Interviewer: The target is a lipocalin-like domain-containing protein from Exiguobacterium: MKGWQFNKGESGEKFPDEMAWALFCTVEPKRMDATLPFYYDESVFRFSNGSESFYFKVSPSYHEFEVNVKDERGELLYYQLLRTVGKVEVLEDRRDHGELLIVMSEDRDRTVTTIELTVRPRFRVLVKEHYV

The starting binder is a nanobody, numbered sequentially along its chain: QVQLQESGGGLVQAGGSLRLSCTTSGFTDSNYAVSWFRQAPGEEREFVGRIRYSDGRARYADSVKGRFTISRDNAKNTFYLQMNSLKTEDTAVYYCAANNRFDGTTYWGQGTQVTVSS

Designer: All structures and binding effects here are predicted rather than measured.

Interviewer: Binder R59 touches target S61 and Y62 and hydrogen-bonds to S61's backbone, while binder N99 meets target D33. Could R59Q+N99H tighten the hold?

Designer: No, the predicted hold is looser. Both residues keep their neighbours, but the hydrogen bond disappears, as does binder R50's salt bridge to target E42. Neither replacement can be blamed alone.

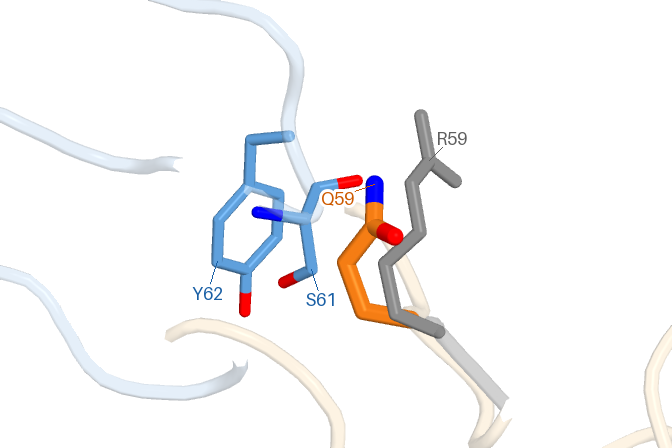
R59Q beside target S61 and Y62, with the old side chain gray, the new one orange and target residues blue. Throughout, dashed lines are the polar contacts of just the one model drawn; the text counts only contacts that most of the models share.

Interviewer: R50 also rests against target L36. Does R50S qualify as an improvement?

Designer: It doesn't; predicted binding drops sharply, with no reliable bound arrangement. Serine probably lacks the reach and charge this site favors.

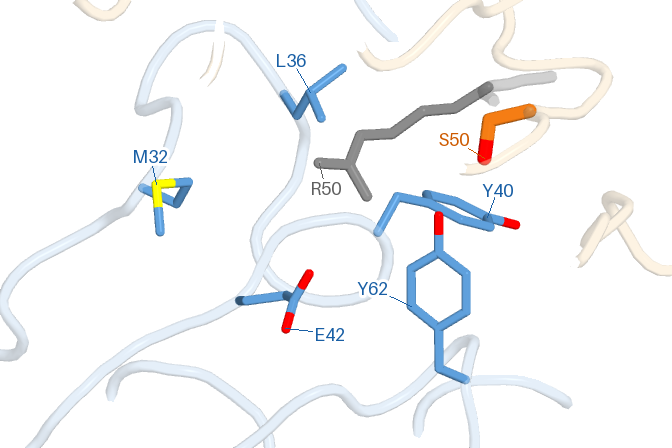
R50S near target L36, Y40 and E42.

Interviewer: Binder R57 makes a backbone hydrogen bond to target Y62 and a salt bridge to target E64. Does changing both arginines, with R50I+R57P, reduce affinity?

Designer: Yes, predicted affinity falls greatly, and placement becomes uncertain. Both charges are gone, and proline may distort the CDR2 loop.

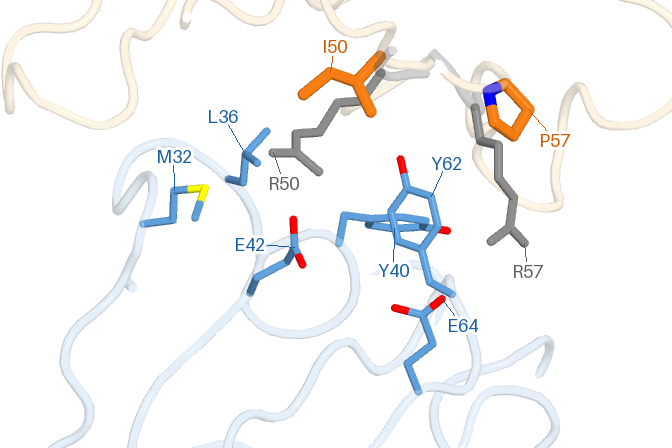
R50I+R57P laid onto the earlier pose, near target L36, E42, Y62 and E64.

Interviewer: Back at the positions facing target S61 and D33, is R59E+N99L an improvement?

Designer: No, a large predicted step backward, without a dependable fit. Reversing the charge may hurt, though leucine could contribute too.

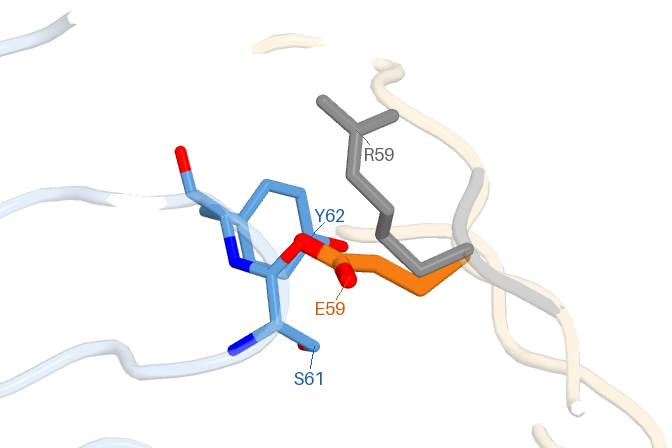
R59E laid onto the earlier pose, beside target S61 and Y62.

Interviewer: Binder G104, in CDR3, has no consistent target contact. Could G104L strengthen the grip?

Designer: No, the modelled grip is far weaker, with no clear docking. Contacts don't explain this; perhaps the loop needs glycine's flexibility.

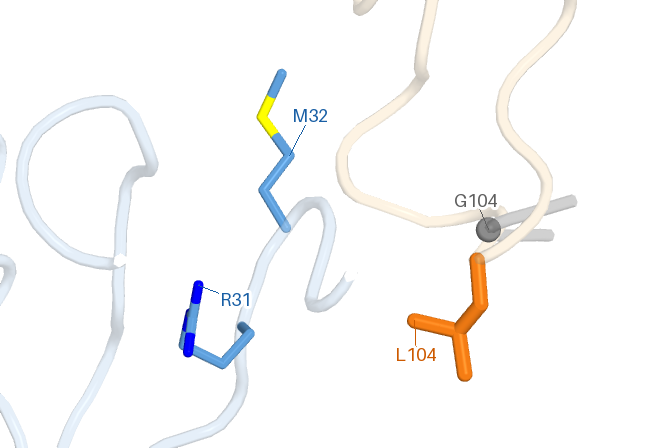
G104L near target R31 and M32.

Interviewer: Binder R52, in CDR2, forms salt bridges with target E42 and E64, sharing the latter with R57. Does R52G+R57Q make the cut?

Designer: It doesn't; expected binding falls steeply, and the mutant has no convincing placement. Losing positive partners for that acidic patch is a plausible cause.

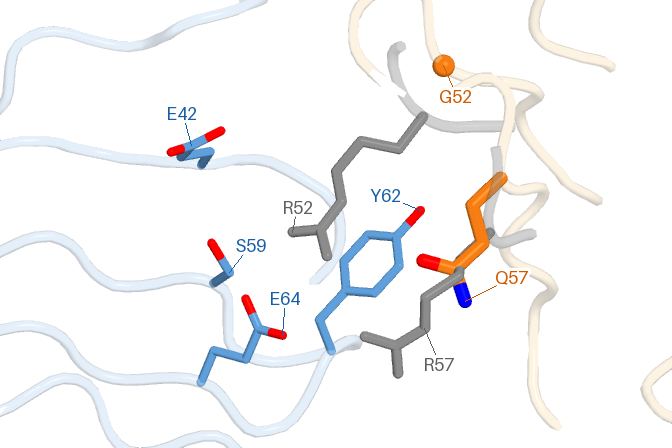
R52G+R57Q near target E42, Y62 and E64.

Interviewer: Does R50W, replacing the arginine against target L36 and E42, lower affinity?

Designer: Yes, computed affinity is much lower, and the orientation unresolved. Since tiny serine also fares badly, the site may want a flexible, positive side chain. The starting sequence remains the working design.

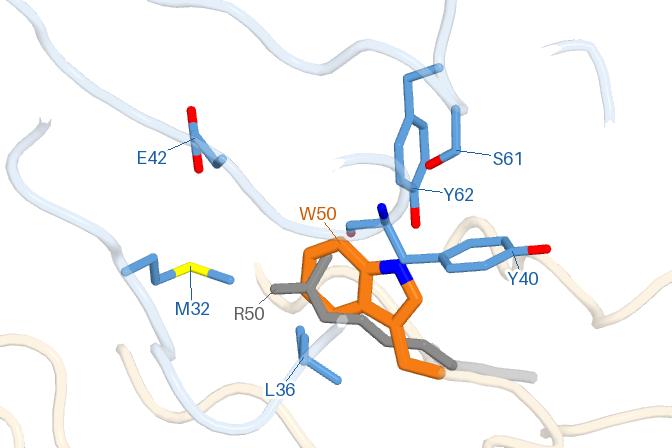
R50W near target L36, Y40, E42 and Y62.

Interviewer: R50K+R57K changes the arginines paired with target E42 and E64. Is it better than the working design?

Designer: Yes, a predicted improvement, so both replacements carry forward. Their salt bridges disappear, but K50 touches target L36 and Y62 and hydrogen-bonds to target Y40's backbone. K57 keeps its backbone bond and no longer sits near the positive target R83. Either the new bond or reduced repulsion could explain the gain.

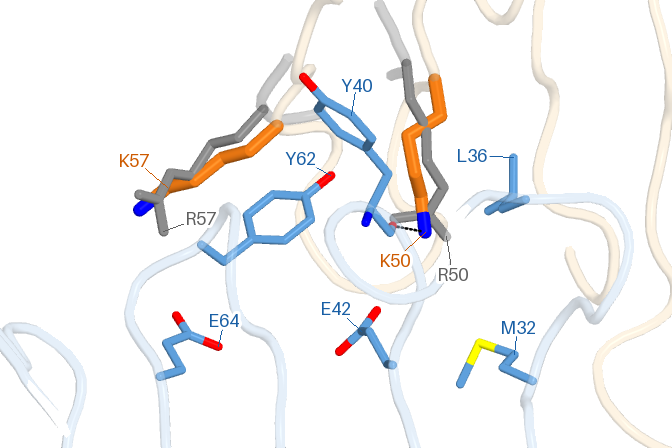
R50K+R57K near target L36, Y40, E42, Y62 and E64.

Interviewer: Binder R101, in CDR3, lies against target M32. Could R101Q give a tighter hold?

Designer: Yes, the predicted hold is tighter, and Q101 joins the working design. It still touches M32, while binder T106 gains a hydrogen bond to target D33. A shorter, neutral side chain may let the loop settle better.

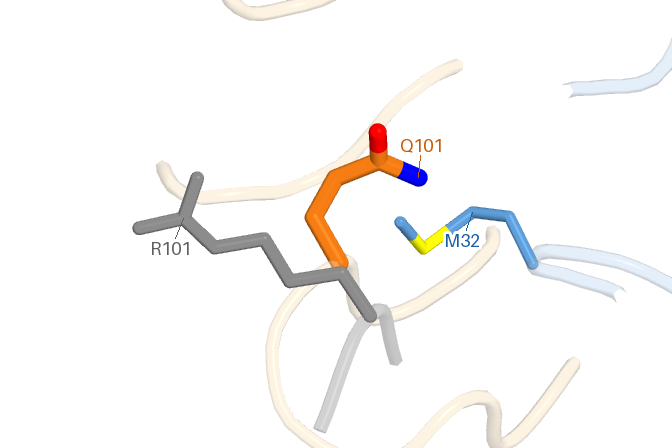
R101Q beside target M32.

Interviewer: T106 also touches target T35, and K57 holds target Y62. Does K57T+T106F earn a place?

Designer: It doesn't; modelled binding is far weaker, with no trustworthy arrangement. Phenylalanine cannot make threonine's side-chain hydrogen bond, but either replacement could be responsible.

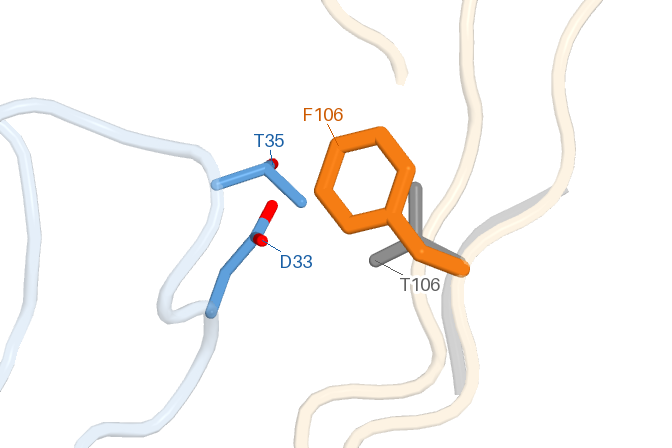
T106F laid onto the earlier pose, beside target D33 and T35.

Interviewer: Binder S35, in CDR1, only grazes target L36, while R52 bridges target E42 and E64. Does S35G+R52K reduce affinity?

Designer: Yes, predicted affinity drops greatly, leaving the docking unclear. Lysine may not span both acids as arginine's broad tip does, or glycine may loosen the fold.

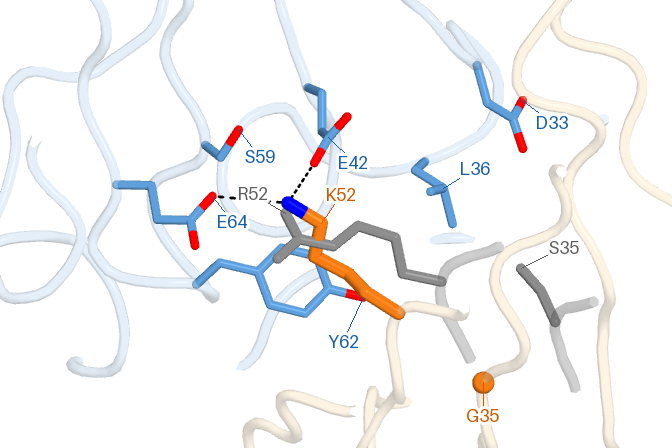
S35G+R52K near target L36, E42 and E64.

Interviewer: K50 touches target L36 and bonds to target Y40's backbone. Does reverting it, with K50R, improve the working design?

Designer: No, a large predicted setback. This arginine keeps L36 but trades Y40 for a salt bridge with target D33. Binder K57 pairs with target E64, near R83 again, and the backbone bonds from binder K57 and Y60 to target Y62 and Y40 vanish. The added salt bridges apparently cannot compensate.

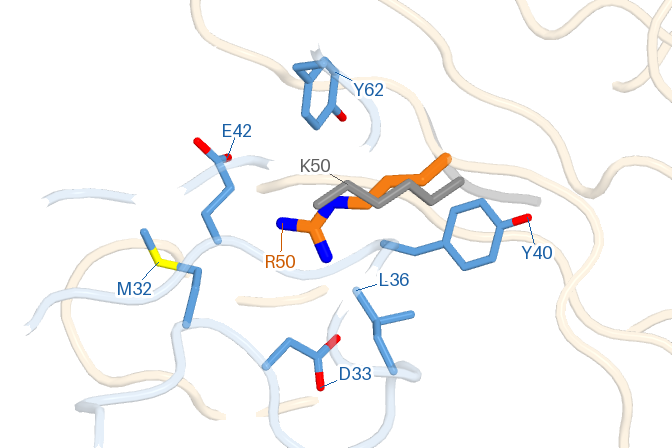
K50R near target D33, L36, Y40 and Y62.

Interviewer: S35 skims target L36, and R59 now touches target Y40 as well as S61 and Y62. Could S35D+R59G firm up the hold?

Designer: No, the expected hold is much looser, without a credible fit. Glycine removes R59's side-chain contacts, and aspartate may be uncomfortable beside a hydrophobic leucine.

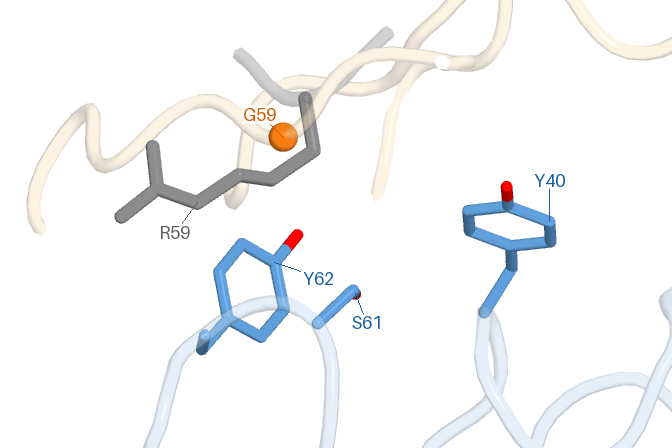
R59G beside target Y40, S61 and Y62.

Interviewer: With K50 at target L36 and Y40, and N99 against target D33, does K50R+N99Y qualify as a gain?

Designer: It qualifies; predicted binding goes up, and both replacements stay. Y99 spreads across target M32, D33 and A34. R50 keeps the Y40 backbone bond and hydrogen-bonds to target Y62. Because K50R alone does badly, N99Y makes the difference here, perhaps because its ring seats CDR3 in a way that accommodates arginine.

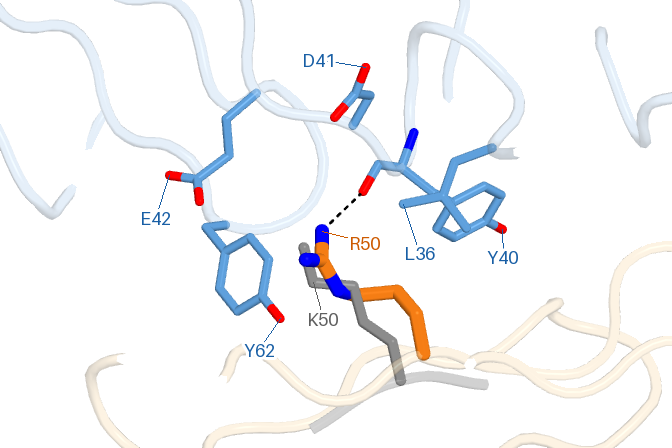
K50R near target L36, Y40, E42 and Y62.

Interviewer: R59 still lies along target Y40, S61 and Y62, bonding to S61's backbone. Does R59D weaken affinity?

Designer: Yes, computed affinity is far lower. Aspartate hydrogen-bonds to S61 but loses Y40, and binder Y60 loses its backbone bond there too. Arginine's reach, and possibly its charge, seems important, consistent with every earlier mutant at this position.

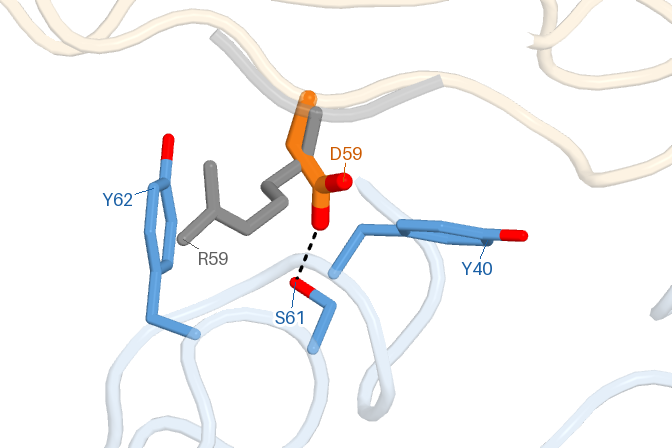
R59D beside target Y40, S61 and Y62.

Interviewer: Y99 covers target M32 through A34, and T106 now hydrogen-bonds to target T35. Is Y99T+T106R an advance?

Designer: No, a major predicted step backward, with placement uncertain. Threonine probably covers less than the ring, and arginine may crowd T35, but their effects aren't separated.

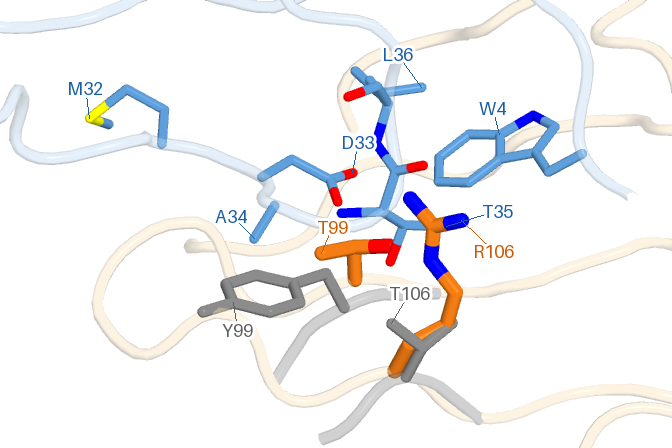
Y99T+T106R laid onto the earlier pose, near target M32, D33, A34 and T35.

Interviewer: Which design comes out best overall?

Designer: The one carrying R57K+N99Y+R101Q, with position 50 back at arginine. It has a confidently modelled interface and is predicted to bind far better than the start: QVQLQESGGGLVQAGGSLRLSCTTSGFTDSNYAVSWFRQAPGEEREFVGRIRYSDGKARYADSVKGRFTISRDNAKNTFYLQMNSLKTEDTAVYYCAAYNQFDGTTYWGQGTQVTVSS

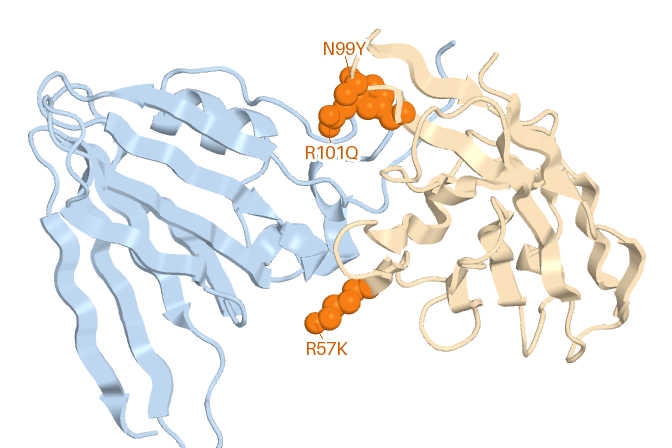
The whole final complex, with the target pale blue, the binder pale orange and side chains that differ from the start as orange spheres.

Interviewer: What does this target want from a binder?

Designer: The predictions favor long, positive side chains in CDR2: R52 for target E42 and E64, R59 along target Y40, S61 and Y62, and K57 keeping its backbone bond to Y62. Binder position 50 does best when it reaches target Y40's backbone, with lysine or, alongside Y99, arginine.

Along the target's M32 to P37 loop, they favor uncharged partners: aromatic Y99, polar Q101 and small, hydrogen-bonding T106, with framework F37, F47 and W108 adding aromatic contact.

They argue against serine or tryptophan at binder position 50, aspartate at 59, leucine at 104, and generally against stripping positive charge from CDR2. Yet extra salt bridges bring no assured gain, especially when backbone hydrogen bonds are lost in exchange.